# Varying a minibinder against HU-beta

The target was HU-beta from Pseudomonadota, a small bacterial DNA-binding protein. The site was a largely hydrophobic surface formed by its N-terminal helices, several strands and its C-terminal helix, with charged residues around the rim. The binder was a 64-residue design with three helices.

Target sequence: MTKQELMERITETMKIRYERAVSKVDVAAFLESFGDVATTELRAGCEALLPGLGKLAVKQTQPRLGRNPKTGEALEIAGRRAPKFAASKLLKDALQ

Starting binder sequence: SKELAMLAMMIVVEIMTKLSPDAGEKAEKLEKKYVKKLDKDDDDKDRLKTLLAFFDAMNAAMDS

Modelled complex:
């Protein structure tokens, strides 16, 4: 599905399900704004809510033991921050 | 629906891309793989399984 096809489906859904006529330009602005807000929340250390799906969060990975490839000595590899998705209970329960 | 599952993946890939080029590249690669699986799914229960598998694979890729 292309971004254009996605915007067309959202426009149709708004008209049919919610009886609201919206333009494709407004849908495009909403999607861009949603991504910007979500990214800002994640950069601030907050969670980004994806209604109906779950949430994105930045998680600290655990430090782990590695080896220096040149010397073979054990060394600790520092943890890092990585984005993670957590599906909502509602979404997971739909599979039961 | 297939369209909803694709929407969910596309939104997440766009957010990951905005966060970093590395996260975005990993997420986009997985999206392409799992979109192909969605095309083969016969009903919405299978499509939901594919979507959740995409999220699990994406989380694992972010750890590496």
């Amino acid at each position: 599905m292309t971004k254009q096809e996605l915007m067309e489906r959202i426009t149709e859904t708004m008209k049919i399900r919610y009886e609201r006529a919206v333009s494709k330009v407004d849908v495009a602005a909403f999607l861009e704004s949603f991504g910007d807000v979500a990214t800002t929340e994640l950069r601030a250390g907050c969670e980004a809510l994806l209604p109906g799906l779950g949430k994105l969060a930045v998680k600290q990975t655990q430090p782990r033991l590695g080896r220096n490839p040149k010397t073979g000595e054990a060394l600790e590899i520092a943890g890092r921050r990585a984005p993670k998705f957590a599906a909502s209970k509602l979404l997971k329960d739909a599979l039961q | 629906s297939k369209e909803l599952a694709m929407l969910a993946m596309m939104i997440v890939v766009e957010i990951m891309t905005k966060l970093s080029p590395d996260a975005g590249e990993k997420a986009e690669k997985l999206e392409k793989k799992y979109v192909k699986k969605l095309d083969k799914d016969d009903d919405d229960k299978d499509r939901l399984k594919t979507l959740l598998a995409f999220f699990d694979a994406m989380n694992a890729a972010m750890d590496s």

All structures and all changes in binding described here were computed, and none was measured. Each variant carried a pair of changes to the binder and was compared with the working design, meaning the best one up to that point.

## 1. K18R and L48Y

Status of K18R with L48Y: predicted affinity was about level with the starting design. Binder K18 had formed salt bridges with target E32 and D36, while binder L48 lay against target L91, A94 and L95. Arginine keeps the charge and tyrosine offers a broad nonpolar face, but the variant could not be placed reliably, so the fate of those contacts was unknown. Neither change was kept.

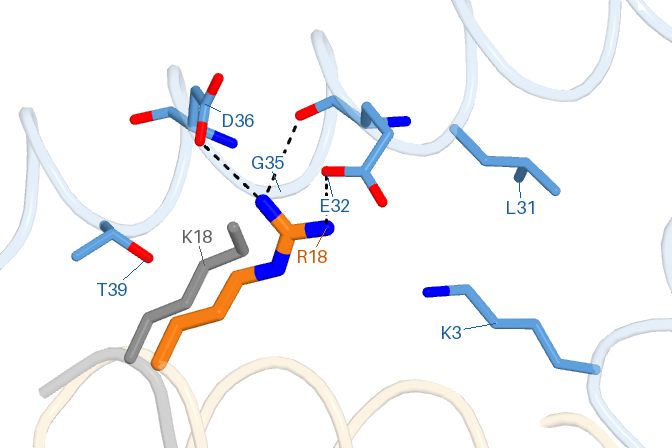
K18R near target E32, G35 and D36, with the old side chain in gray, the new one in orange and target residues in blue. Throughout, dashed lines are the polar contacts of just the one model drawn; the text counts only contacts that most of the models share.

## 2. M10F and V35N

A quick pass on M10F with V35N suggested no real effect on predicted binding. Binder M10 had rested on target M1 and L6, whereas the phenylalanine met target K3 and L6, trading one neighbour for another. Binder position 35, in helix 2, had no lasting contact with the target as either residue. The starting design remained the working design.

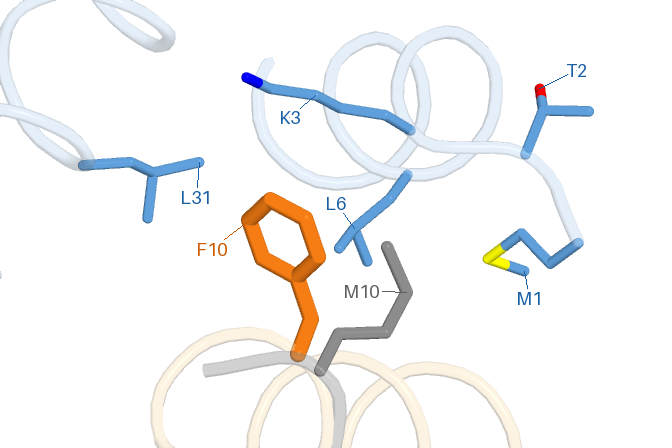
M10F beside target M1, K3 and L6.

## 3. E3S and M58K

The E3S/M58K variant's predicted affinity for the target decreased, and it was dropped. Binder E3 had leaned on target M1, and binder M58 had only grazed target F85. Serine shortens the reach of the first position, while lysine brings a charge near an aromatic ring. No dependable arrangement of the complex emerged, and such light original contacts did little to explain the loss.

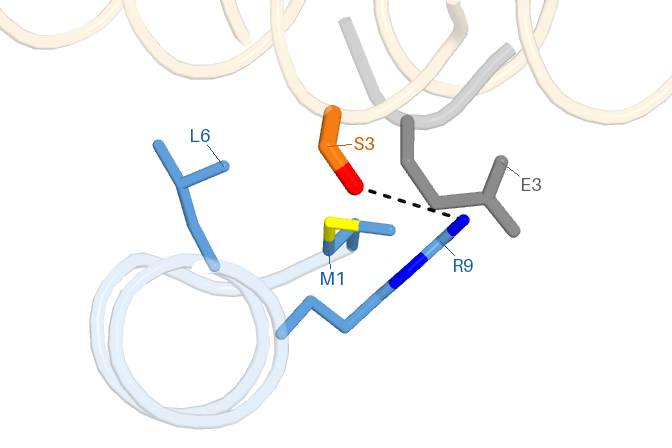
E3S with target M1, L6 and R9.

## 4. L19I and D63A

Following L19I and D63A, the modelled complex showed impaired binding. Binder L19 had nestled among target T39, L42 and P83, and binder D63 had formed a salt bridge with target K84. Isoleucine branches closer to the backbone than leucine, and alanine cannot pair with a charge. Either might have mattered, but the variant's position on the target was uncertain. The pair was set aside.

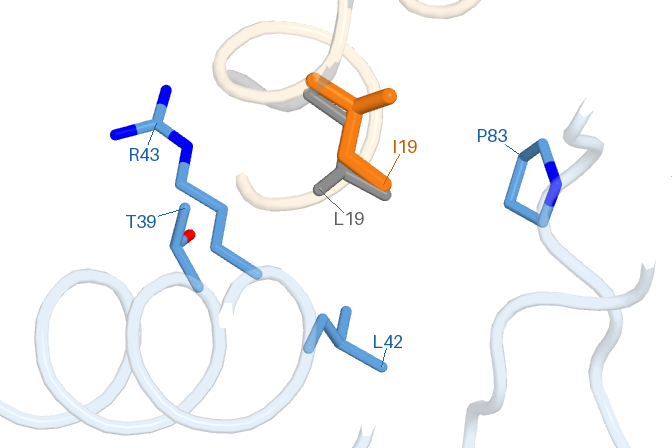
L19I among target T39, L42, R43 and P83.

## 5. I11T and M58A

Status of I11T with M58A: computed affinity fell below that of the working design, which stayed in place. Binder I11 had sat against target F34, and threonine would offer that ring a smaller, more polar partner. Alanine would trim away binder M58's faint touch on target F85. Lost hydrophobic contact was a plausible cause, though there was no trustworthy model to confirm it.

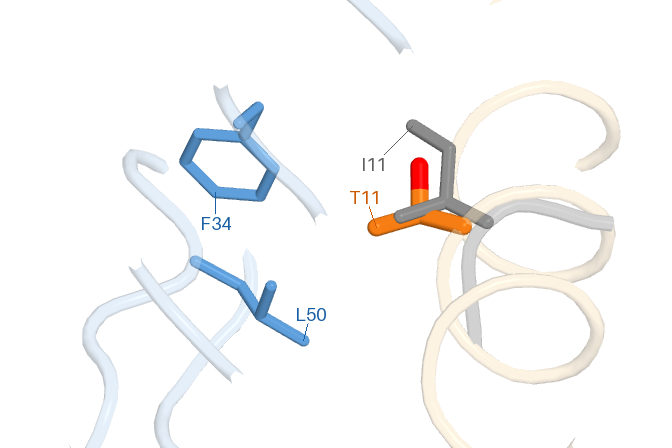
I11T near target F34 and L50.

## 6. E3R and L48Q

On a quick pass, E3R with L48Q looked neutral for predicted binding. Binder R3 left target M1 and lay along target R9, bringing like charges together. Binder Q48 gave up the leucine's contacts with target L91 and A94, but still touched L95 and hydrogen-bonded to the backbone of target K92.

Binder L4 and A8 picked up target A94 and L91, respectively, while binder L7 lost target L6 and binder I15 lost target A38. Gains and losses may have cancelled. The variant was not adopted.

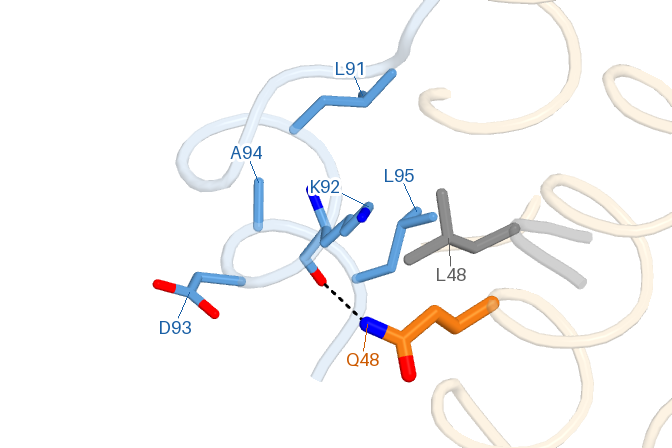
L48Q beside target L91, K92, A94 and L95.

## 7. L52W and S64Q

The L52W/S64Q variant's computed affinity decreased, so neither change was kept. Binder L52 had fitted against target L91 and L95, where tryptophan may have been too bulky. Binder S64 had made a backbone hydrogen bond with target R80, which glutamine could in principle also make. The binding geometry was unresolved, leaving the cause open.

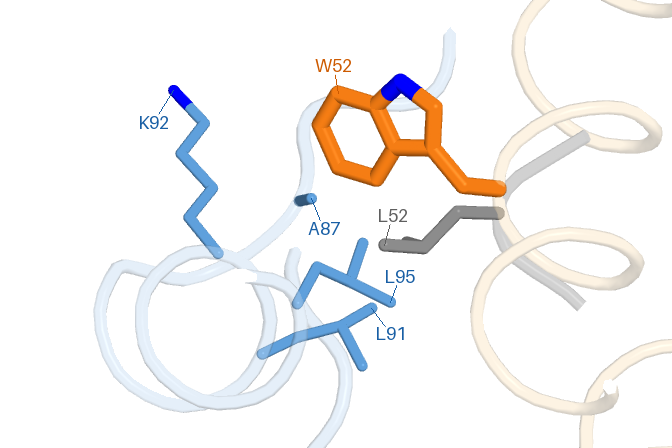
L52W near target A87, L91 and L95.

## 8. E3D and M6Y

Following E3D and M6Y, the complex showed improved predicted binding. Where binder E3 had touched target M1, the shorter D3 lay against target L6 and R9 and formed a salt bridge with R9. Binder Y6 kept the methionine's contact with target M1. Elsewhere, binder I11 reached target L31, and binder D39 hydrogen-bonded to the backbone of target M1, while binder M10 lost touch with that residue.

The new charge pair was a plausible contributor, although the two changes were not tested apart. This variant became the working design.

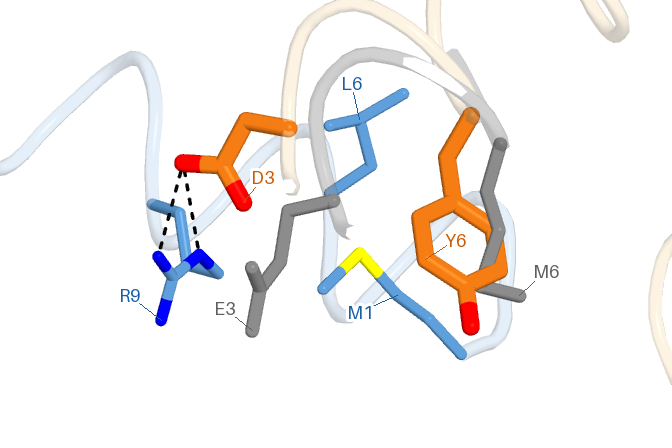
E3D and M6Y with target M1, L6 and R9.

## 9. I15L and K45F

Status of I15L with K45F: predicted affinity fell far below the working design's. Binder I15 had sat against target A38 and L56, while binder K45 only brushed target L95. Leucine has the same volume as isoleucine but a different shape, which can matter in a snug hydrophobic site. With no reliable model of the complex, the phenylalanine could not be ruled out either. Both were discarded.

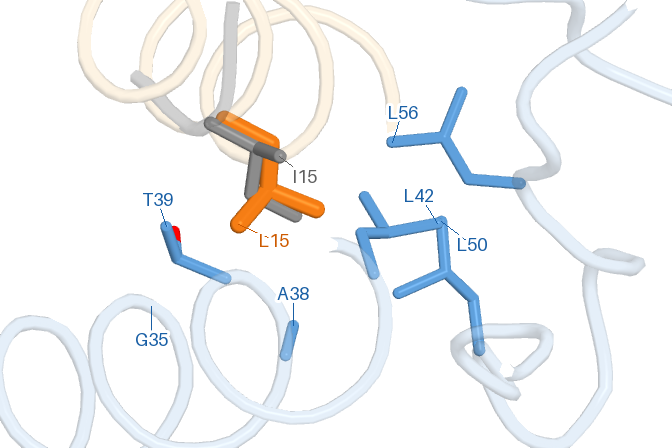
I15L among target A38, L42, L50 and L56.

## 10. V12W and N59G

A quick pass on V12W with N59G pointed to much weaker predicted binding. Binder V12 had been just within reach of target L50 and L56, perhaps leaving too little room for tryptophan. Binder N59 had rested on target K84 and hydrogen-bonded to the backbone of target F85. Glycine removes that side chain and tends to destabilize helices. The variant could not be positioned with confidence and was dropped.

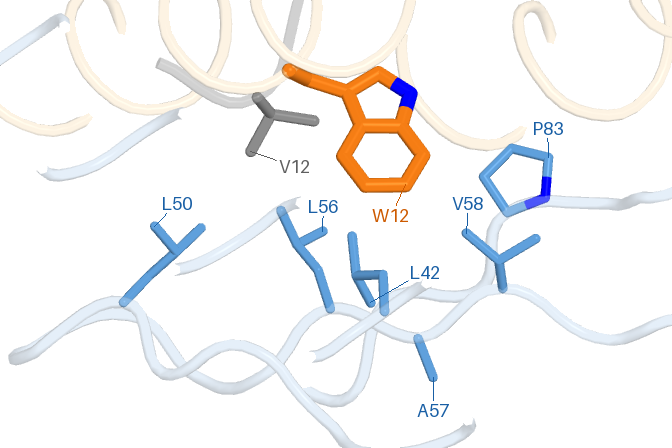
V12W near target L50, L56 and P83.

## 11. M10F and F55M

The M10F/F55M variant's modelled affinity increased. Binder F10 kept the methionine's contacts with target K3 and L6 and added T2. Binder M55 lay against target F85, as the phenylalanine had. Binder K45 and K49 settled onto target L95, and binder L51 replaced A8 against target L53. Binder I11 lost target L31, and binder L48 lost target A94.

The broader ring at position 10 and the more flexible chain at 55 may have let the helices seat better. M10F had been part of a neutral pair in variant 2, so it could not be credited alone. Both changes joined the working design.

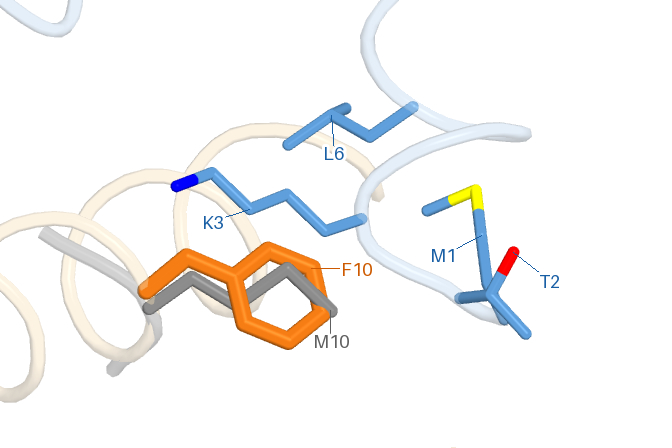
M10F against target T2, K3 and L6.

## 12. E14R and N59W

Following E14R and N59W, predicted binding was sharply impaired. Binder E14 had paired with target K3 while sitting close to the like-charged target E32, and R14 paired with E32 instead. Binder W59 spread across target K59, T61, A82, P83 and K84, but lacked the asparagine's hydrogen bond to target F85.

Binder L52 gained target F85, but binder M62 lost target P83 and binder D63 lost its salt bridge to target K84. The large ring may have displaced the end of helix 3. The working design was unchanged.

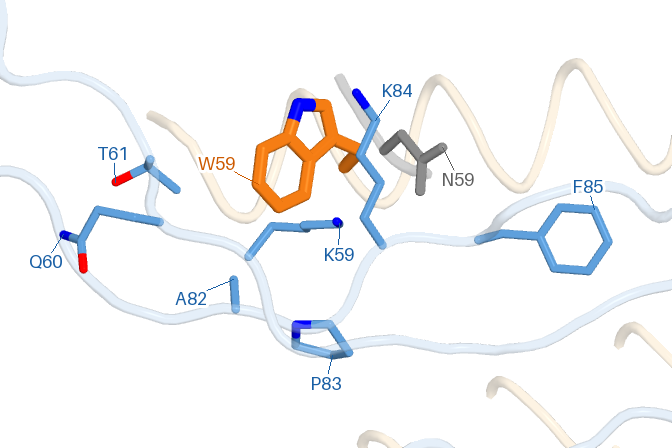
N59W beside target K59, T61, A82, P83 and K84.

## 13. I15L and S64W

Status of I15L with S64W: computed affinity was greatly diminished, and the pair was rejected. The changes altered binder I15, next to target A38 and L56, and put a bulky ring on the terminal residue, whose backbone had bonded to target R80. No credible placement was found. I15L had now appeared in two large losses with different partners, which cast suspicion on it without isolating it.

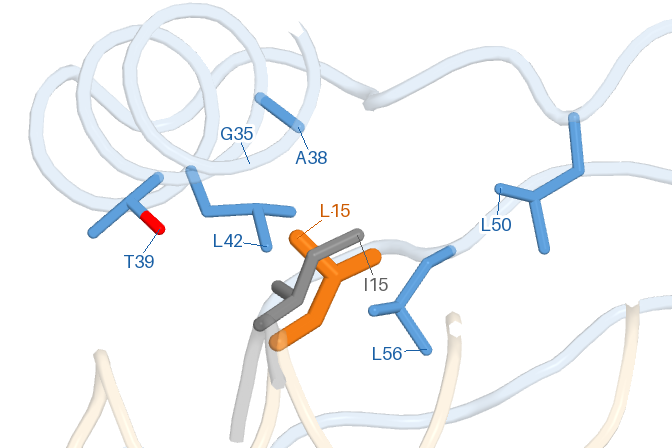
I15L near target G35, A38, T39 and L56.

## 14. A8S and N59F

On a quick pass, A8S with N59F appeared to hurt predicted binding badly. Binder S8 made fuller contact with target L53 than alanine had, though a hydroxyl is a poor match for leucine. Binder F59 touched target L56, P83, K84 and F85 but could not make the asparagine's hydrogen bond, and binder L19 lost target P83. As with tryptophan, wider contact came with a worse prediction. Neither change went forward.

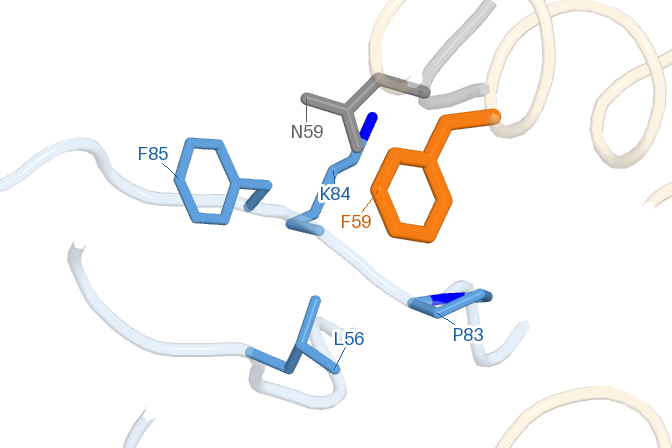
N59F among target L56, P83, K84 and F85.

## 15. A23G and M62P

The A23G/M62P variant's predicted affinity decreased steeply, and it was discarded. Binder G23 lost the alanine's slight contact with target P83. Binder P62 lost both the methionine's contact with P83 and its backbone hydrogen bond to target R80.

Binder M58 moved onto target P83 and binder L52 onto target F85, but binder L19, K49 and N59 lost target P83, L95 and K84, respectively. Glycine and proline both disfavor helices, so local distortion was a reasonable inference.

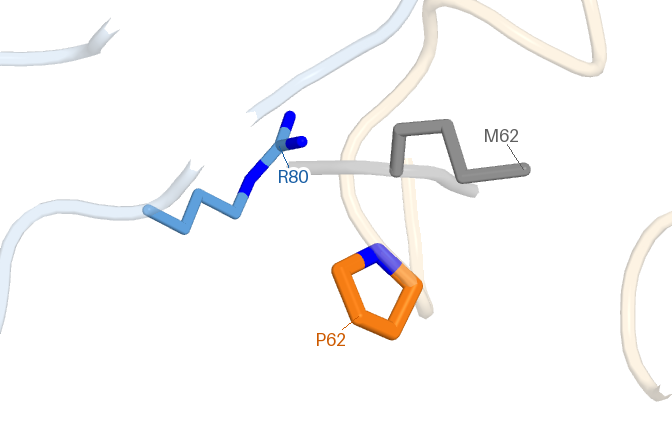
M62P near target R80, with the old binder laid onto the new pose.

## 16. K49R and D63A

Following K49R and D63A, the modelled complex showed improved binding. Binder R49 kept the lysine's contact with target L95 and added a hydrogen bond to its backbone, a role suited to arginine's long, donor-rich side chain. Binder A63 gave up the salt bridge with target K84 and a backbone hydrogen bond to target R80, and only skimmed target T61 and R80. Binder L19 gained a backbone hydrogen bond with target R43.

The K84 salt bridge therefore seemed dispensable here. That hinted at L19I as the trouble in variant 4, although the background differed. Both changes entered the working design.

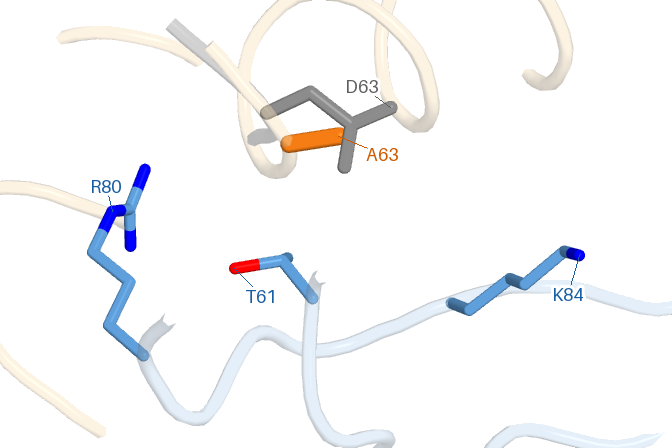
D63A near target T61, R80 and K84.

## 17. L52K and N59E

Status of L52K with N59E: predicted affinity dropped far below the working design's. Binder K52 lost target L91 and placed a charged side chain against the hydrophobic target F85 and L95. Binder E59 retained contact with target K84 and a hydrogen bond to the F85 backbone, so loss of that bond could not explain this result.

Binder K45 gained a hydrogen bond to the backbone of target Q96, but binder I15 and M16 lost target L56, and binder L19 lost target P83. The new charges may have unsettled the hydrophobic centre. The variant was not kept.

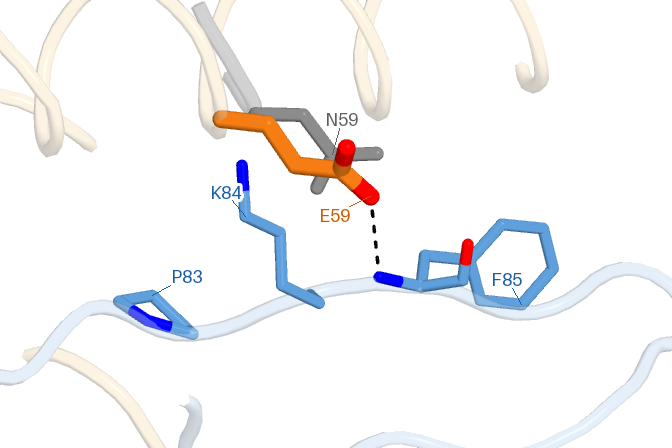
N59E beside target P83, K84 and F85.

## The final design

The best design was variant 16, carrying E3D, M6Y, M10F, K49R, F55M and D63A. Its predicted binding was far better than the starting design's, and its interface was modelled with confidence.

Final binder sequence: SKDLAYLAMFIVVEIMTKLSPDAGEKAEKLEKKYVKKLDKDDDDKDRLRTLLAFMDAMNAAMAS

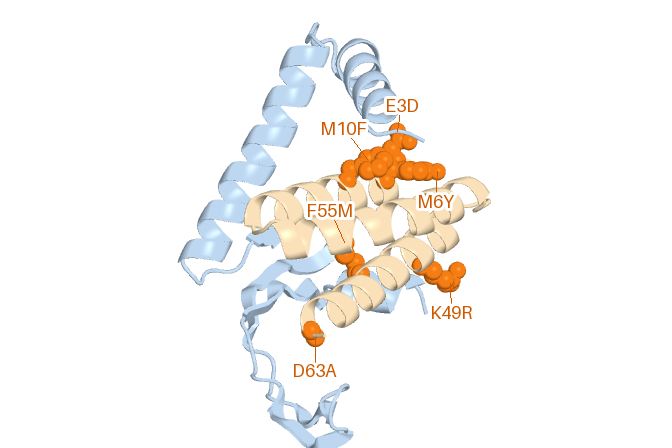
The final complex, with the target in pale blue, the binder in pale orange and side chains that differ from the start as orange spheres.

## What the predictions favor for this target

The predictions favored a hydrophobic centre carried by binder helices 1 and 3. In helix 1, I11 met target F34, I15 met target A38 and L56, and L19 met target T39, L42 and P83. In helix 3, L48 and L52 covered target L91 and L95, M55 met target F85, and M62 met target P83. Medium-sized nonpolar side chains suited these positions, although position 48 seemed tolerant of polar ones.

At the rim, the favored design had an aspartate at binder position 3 facing target R9, and aromatic rings at 6 and 10 against the target's N-terminus. Binder K18 paired with target E32 and D36, while binder R49 and N59 bonded to the backbones of target L95 and F85. Binder position 63 needed no charge.

Because changes came in pairs, the cautions are inferences. The predictions argued against replacing binder N59, swapping the similar isoleucine and leucine at 15 or 19, adding bulk at 12 or 52, placing charge at 52, and putting glycine or proline in the contacting helices.